# A nanobody against the helices of prefoldin beta

Look first at one glutamate on an archaeal prefoldin subunit beta. It projects from a helix, and in our starting model, side chains from two nanobody loops gather around it.

Here is the target: MATMDKRQQFSGMVQEHQAITQQIAALQGQLSELEATVDYVKSQPEDRAIYRNAGAVLVEVDDRASLQNDLKSTIERVSLALERYVTRENEIKSAYETLAKELEGSK

And here is the starting nanobody: QVQLVESGGGLVQPGGRLRLSCAASGFTLPILRMQWYRQSPGTERELVAAINGLVDITDYGDSVKGRFTISRDNAKTTVYLEMNSLKPEDTATYYCSAFDGSRLYWGRGTQVTVSS

A model of the two together, with the target as the first chain:
């Protein structure tokens, strides 16, 4: 009973850790794309029309400064989420290693 | 080896001022976020201020807005916390933290005591 509970708990932690690792990778990729987007917008001549996706259509960006502020806010939000996921990963990794040692020690 | 070293803590009277510094060294990746947290005995660690290294957006805990200012140097390896109008409630250990996109690092903390 207790060994089965810890074995099941360990398996659940491994699965959660894998899911969090995948989410971390996705957020890192998203952040890279956002950073590149900021650079692309910044590099365009002032008088060049810039468009954004709005569902099934492209909409001309009326105000580049507003777009840049929106992108920067998104970068901050993604950066914070990434930090939180990394923090959670460390907590799970620590708990998972502790439980693995307990299971090994009871052999 | 990554290091975060806080300095500038001390004892100050209510209404006083302090400037905390956190020097970061040993990072091989650009620092994405740097922040100050604080913790009093028996409480959870709480965010005081943060600055994003990519976009220079700052954030503050509600209890310190308007009194504290986070900033960083041009090399983006040192972060500062200017603390004005200090209150006894600000008494805590202040921790510097830095996030490089993969790992979150913590300093050892510096004590701030505001005694009435």
């Amino acid at each position: 009973m207790a060994t089965m509970d810890k074995r099941q708990q360990f398996s659940g932690m491994v699965q959660e850790h894998q899911a969090i690792t995948q989410q971390i990778a996705a957020l890192q990729g998203q952040l890279s794309e956002l950073e590149a987007t900021v650079d692309y917008v910044k590099s365009q001549p002032e008088d060049r029309a810039i468009y954004r996706n709005a569902g099934a259509v492209l909409v001309e960006v009326d105000d580049r400064a507003s777009l840049q502020n929106d992108l920067k806010s998104t970068i901050e939000r993604v950066s914070l989420a990434l930090e939180r996921y990394v923090t959670r990963e460390n907590e799970i990794k620590s708990a998972y290693e502790t439980l693995a040692k307990e299971l090994e020690g009871s052999k | 080896q990554v290091q975060l070293v806080e300095s500038g803590g001390g004892l100050v009277q209510p209404g006083g001022r302090l400037r905390l510094s956190c020097a970061a060294s040993g990072f091989t990746l650009p620092i994405l976020r740097m922040q100050w947290y604080r913790q009093s005995p028996g409480t959870e660690r709480e965010l005081v201020a943060a600055i994003n290294g990519l976009v220079d957006i700052t954030d503050y805990g509600d209890s310190v807005k308007g009194r504290f200012t986070i900033s960083r140097d041009n090399a983006k390896t040192t972060v500062y916390l200017e603390m004005n109008s200090l209150k006894p409630e600000d008494t805590a250990t202040y921790y510097c933290s830095a996030f490089d996109g993969s790992r979150l690092y913590w300093g050892r903390g510096t004590q701030v005591t505001v005694s009435s």

Every structure and binding effect we discuss is inferred by computation, not observed. Numbering runs sequentially along each chain, without an antibody scheme.

That glutamate is the target's E83, with E76 two turns away. The binder's R33 forms salt bridges with both, while its N52 hydrogen-bonds to the target's E76 and S79. Each variant is built on the running best and compared with it.

## Around the glutamates

We begin with R to K at position 33, R to N at 103 and L to N at 104. Besides its salt bridges, R33 lies against the target's S79 and L80; R103 grazes V86, and L104 rests on E83. The variant ranks far lower, with no reliable pose. Lysine may span the glutamates less well, but the swaps cannot be separated.

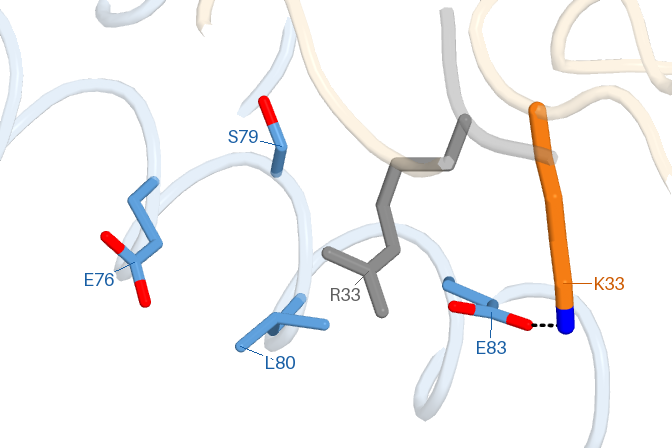
R to K at 33 by the target's E76, S79, L80 and E83, with the old side chain gray, the new orange and the target blue. Throughout, dashed lines are the polar contacts of just the one model drawn; the description keeps to bonds found in a majority of the models.

Next come R to V at 33, L to V at 54 and L to A at 104. The binder's L54 touches the target's L31, E35 and I75. A much weaker binder is expected, and no pose is convincing. All three side chains shrink, plausibly costing both charge pairing and packing.

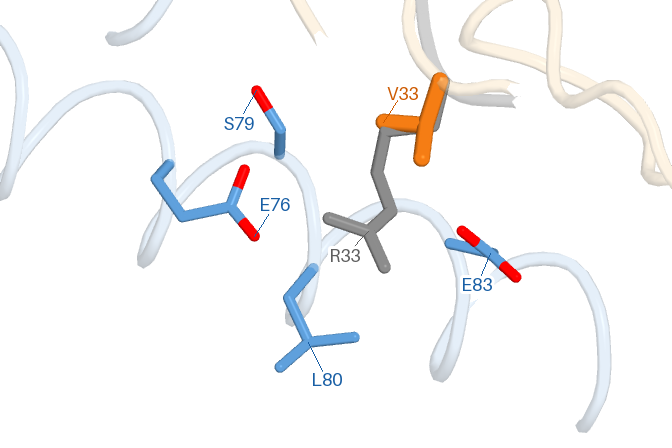
R to V at 33, laid onto the earlier pose, near the target's E76 and E83.

Now take L to F at 32, Q to R at 35 and I to V at 57. The old residues respectively touch the target's L31, hydrogen-bond to E83, and lean on K72 and E76. This ranks far lower, without a dependable pose. Crowding is possible, though no single swap can be blamed.

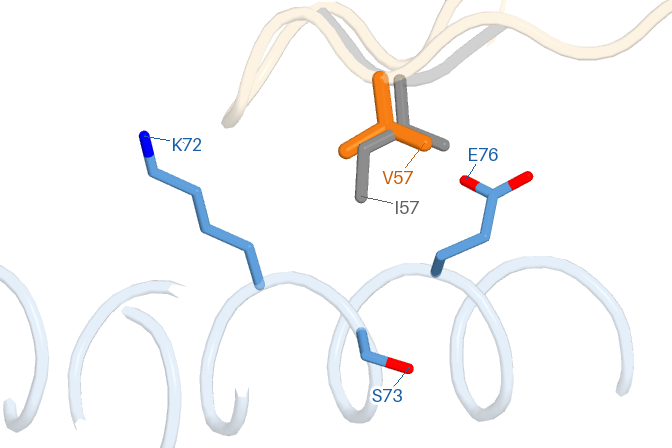
I to V at 57 beside the target's K72, S73 and E76.

What about R to I at 33 alone, replacing the link between the glutamates? We expect a much weaker binder, and the model finds no clear placement. Isoleucine offers neither charge nor arginine's reach, so the salt bridges probably help anchor the complex.

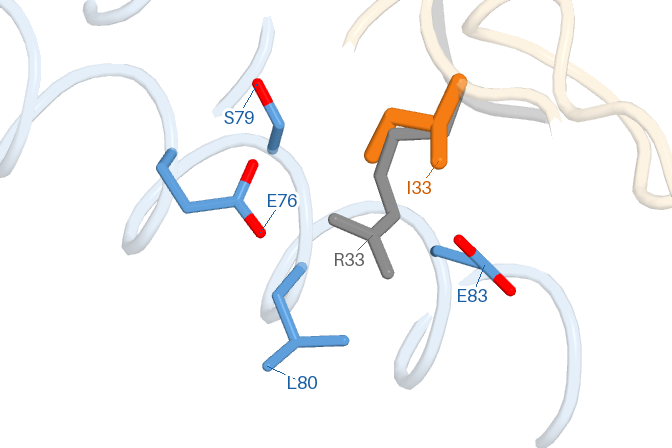
R to I at 33, laid onto the earlier pose, facing the target's E76, S79, L80 and E83.

## CDR1 and its neighbours

Consider L to S at 29, where leucine has no steady target contact. The variant ranks higher and becomes the running best. Serine has no steady contact either, so the interface does not explain the gain.

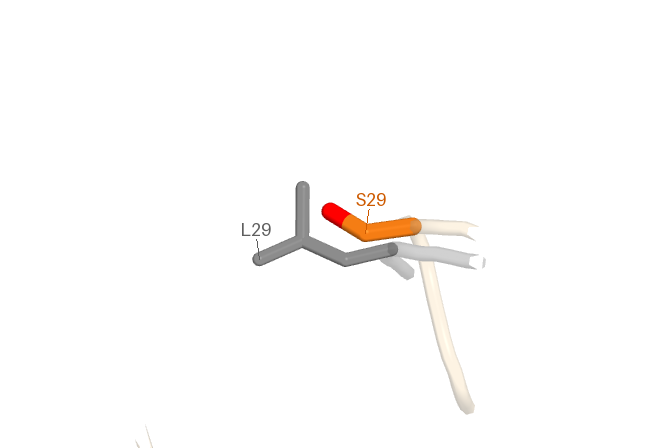
L to S at 29, with no target residue close enough to draw.

Then we have Q in place of leucine: L to Q at 32, which rests on the target's L31 and S79. A weaker binder is expected. Glutamine only brushes those residues and L82, apparently giving up packing without gaining a hydrogen bond.

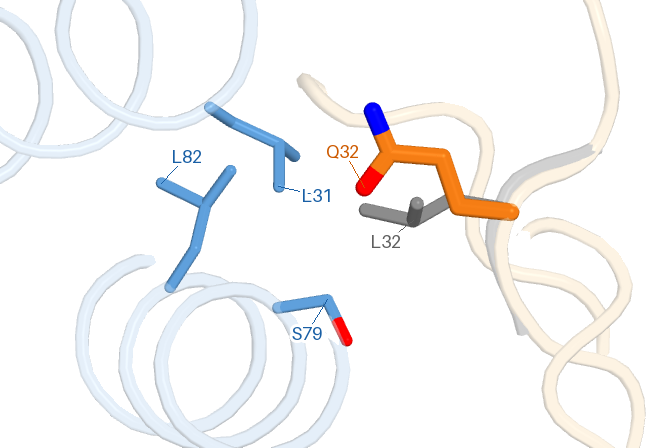
L to Q at 32 near the target's L31, S79 and L82.

The next variant combines L to D at 32, G to S at 101 and S to D at 102. Here G101 hydrogen-bonds through its backbone to the target's Q28, and S102 grazes Q28 and V86. It ranks far lower and has no trustworthy pose. Added negative charge may suit this acidic site poorly.

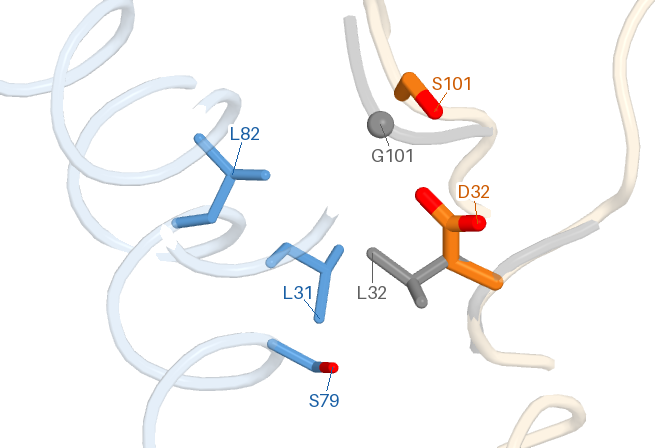
L to D at 32 and G to S at 101, laid onto the earlier pose, by the target's L31, S79 and L82.

## CDR3 against the helix

We turn to G to V at 53, G to V at 101 and L to K at 104. G53 has no steady contact, G101 has its bond to the target's Q28, and L104 sits on E83. A stronger binder is expected, and all three swaps carry forward. V53 still lacks steady contact, V101 keeps the backbone bond and adds packing on the target's L82, and K104 adds a salt bridge to E83. Either addition could help.

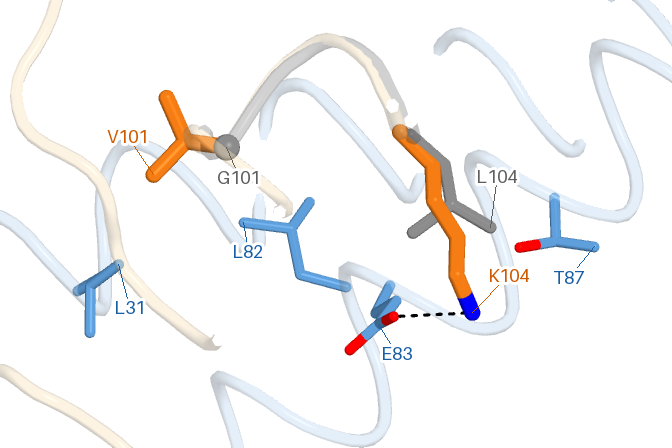
G to V at 101 and L to K at 104 with the target's L31, L82, E83 and T87.

K to L at 104 takes away the lysine that both rests on and pairs with the target's E83. The rank is about the same, so lysine stays. Leucine keeps the packing without the salt bridge, suggesting that the earlier gain comes from one or both valines.

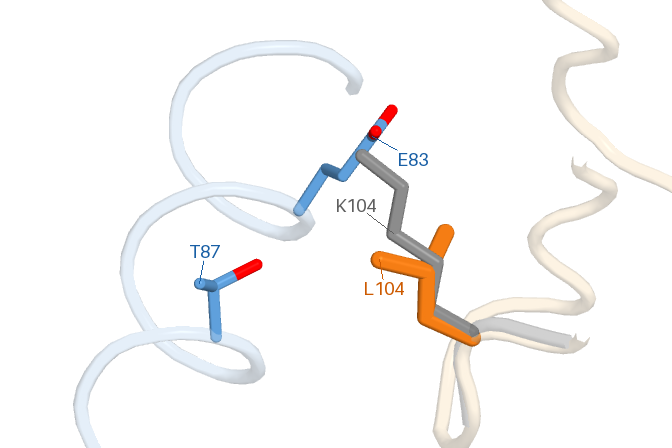
K to L at 104 beside the target's E83 and T87.

Try K to N at 104, replacing the same contacts. This ranks far lower, although asparagine hydrogen-bonds to the target's E83 and T87. It loses the packing that leucine and lysine share, so a substantial hydrocarbon portion seems to matter more than polar bonds.

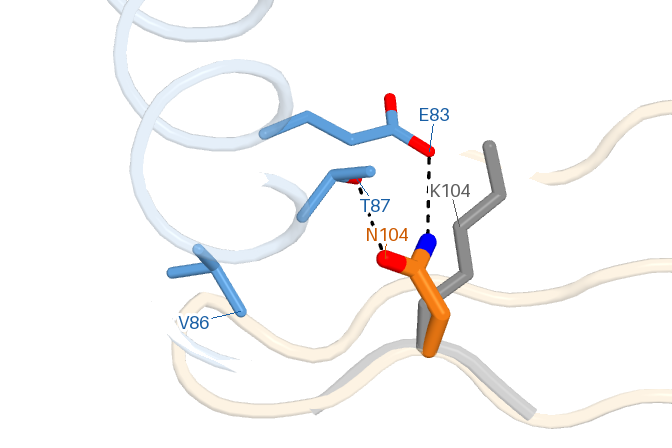
K to N at 104 with the target's E83, V86 and T87.

## CDR2 and the adjoining loops

Now comes L to N at 54, where leucine currently lies against the target's E35. The expectation is a much weaker binder, with no settled pose. Hydrophobic character probably matters here, near the target's L31 and I75.

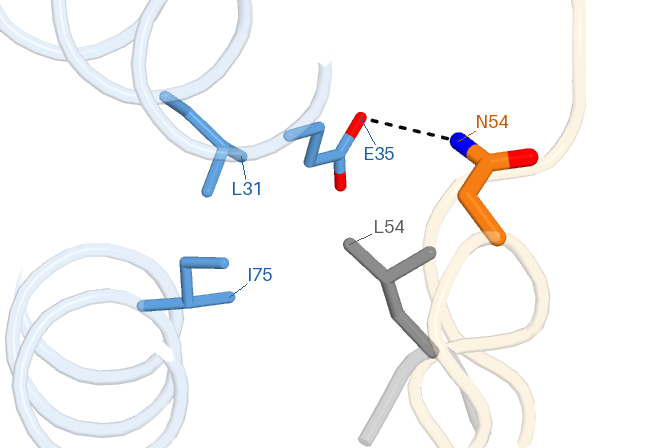
L to N at 54 near the target's L31, E35 and I75.

Take V to F at 55, S to K at 102 and K to H at 104. V55 nestles against the target's K72 and I75, S102 skims Q28 and V86, and K104 pairs with E83. The variant ranks far lower and cannot be placed reliably. Phenylalanine may be too bulky, though the other swaps could be responsible.

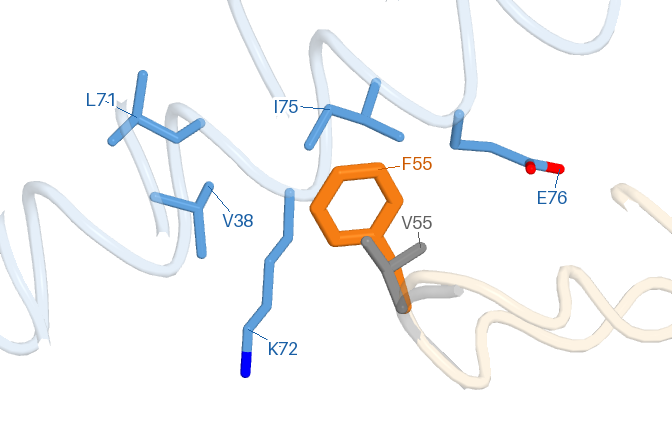
V to F at 55, laid onto the earlier pose, among the target's K72, I75 and E76.

Next are I to L at 31, L to Q at 32 and L to I at 54. The binder's I31 has no steady contact, its L32 touches the target's L31 and S79, and its L54 touches E35. This ranks higher and takes over as the running best. Q32 now hydrogen-bonds to the target's E35 and rests on S79, while I54 only brushes E35. Binder position 31 still has no steady contact, and I57 loses the target's K72. Glutamine ranks lower on its own in the earlier design, so perhaps its changed neighbours let it reach E35.

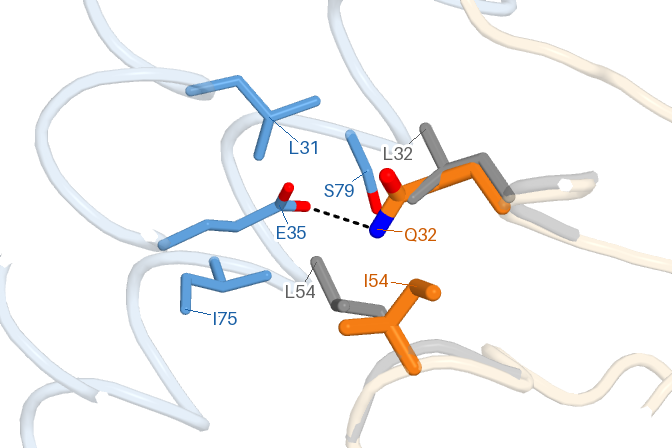
L to Q at 32 and L to I at 54 by the target's L31, E35, I75 and S79.

We move to I to R at 54, V to T at 55 and F to I at 99. I54 skims the target's E35, V55 meets K72 and I75, and F99 covers L82, E83 and V86. A much weaker binder is expected, with no credible pose. Each swap reduces hydrophobic surface, a possible shared cause.

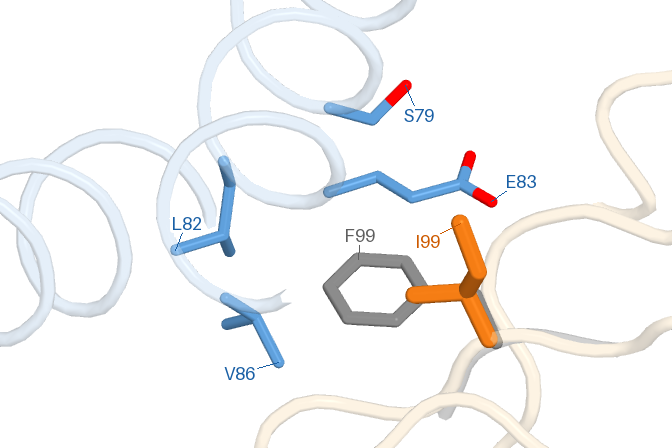
F to I at 99, laid onto the earlier pose, against the target's L82, E83 and V86.

Consider Q to H at 32, V to L at 55 and S to D at 102. The old residues hold the target's E35 and S79, touch K72 and I75, and graze Q28 and V86, respectively. The variant ranks far lower. It adopts another pose, with H32 at the target's F10 and Y96, L55 at H17, K93 and Y96, and D102 at T3, R7 and K107. The original fit is presumably disrupted.

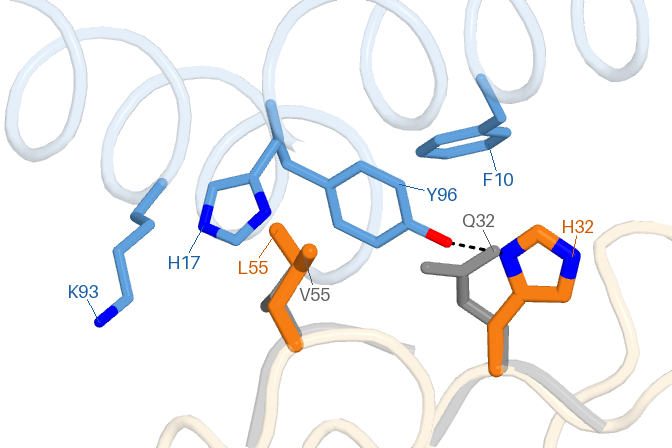
V to L at 55 and Q to H at 32, with the old binder laid onto the new pose, near the target's F10, H17, K93 and Y96.

Then come V to L at 55, V to D at 101 and K to R at 104, replacing contacts with the target's K72 and I75, Q28 and L82, and E83. We expect a much weaker binder, and no firm pose emerges. Aspartate may sit badly beside L82, but it is not tested alone.

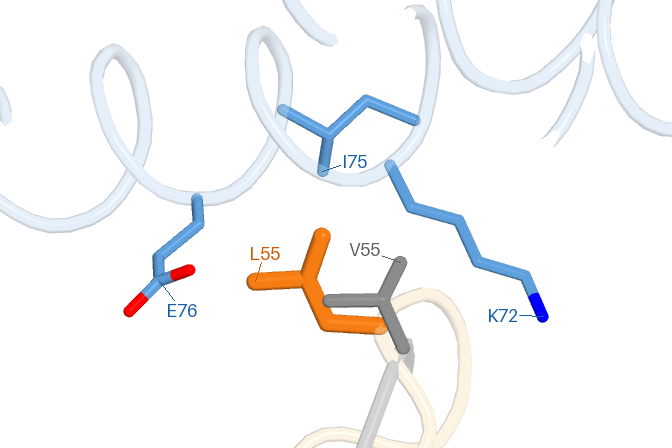
V to L at 55 beside the target's K72, I75 and E76.

We revisit K to L at 104, where lysine still packs and pairs with the target's E83. The rank is essentially unchanged, and lysine remains. Leucine keeps the packing, and V101 gains contact with the target's L31. Again the salt bridge looks dispensable.

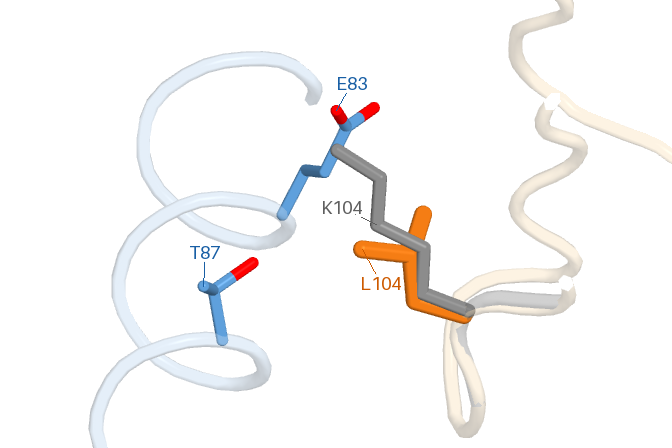
K to L at 104 near the target's E83 and T87.

## What the site wants

The best design carries S29, L31, Q32, V53, I54, V101 and K104. It ranks far higher than the start, with a moderately confident predicted interface.

Its sequence is: QVQLVESGGGLVQPGGRLRLSCAASGFTSPLQRMQWYRQSPGTERELVAAINVIVDITDYGDSVKGRFTISRDNAKTTVYLEMNSLKPEDTATYYCSAFDVSRKYWGRGTQVTVSS

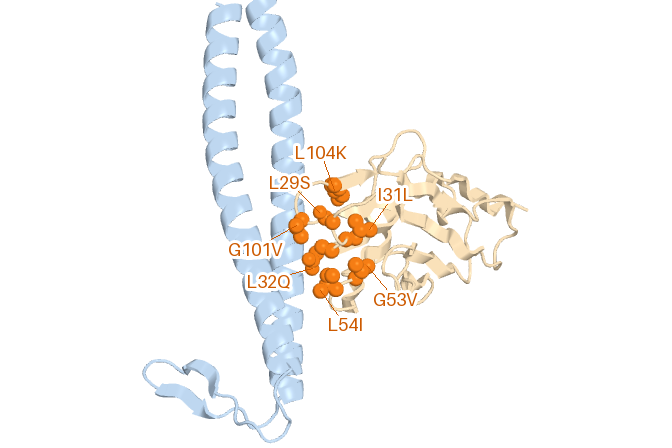
The final complex, target pale blue and binder pale orange, with changed side chains as orange spheres.

The predictions favor arginine at binder position 33, spanning the target's E76 and E83, with Q35 and N52 supplying hydrogen bonds, though N52 is never varied. Around this polar centre they favor hydrophobic residues: leucine or isoleucine at 54, and, on less direct evidence, V55 against the target's K72 and I75, I57 on E76, F99 over L82 and V86, and V101 beside L82. Position 104 takes lysine or leucine lying against E83. Glutamine at 32 is favored only in the setting where it reaches the target's E35.

They argue against losing R33 and against asparagine at 54 or 104. More tentatively, since these swaps come in groups, they disfavor added aspartates and larger side chains at 55.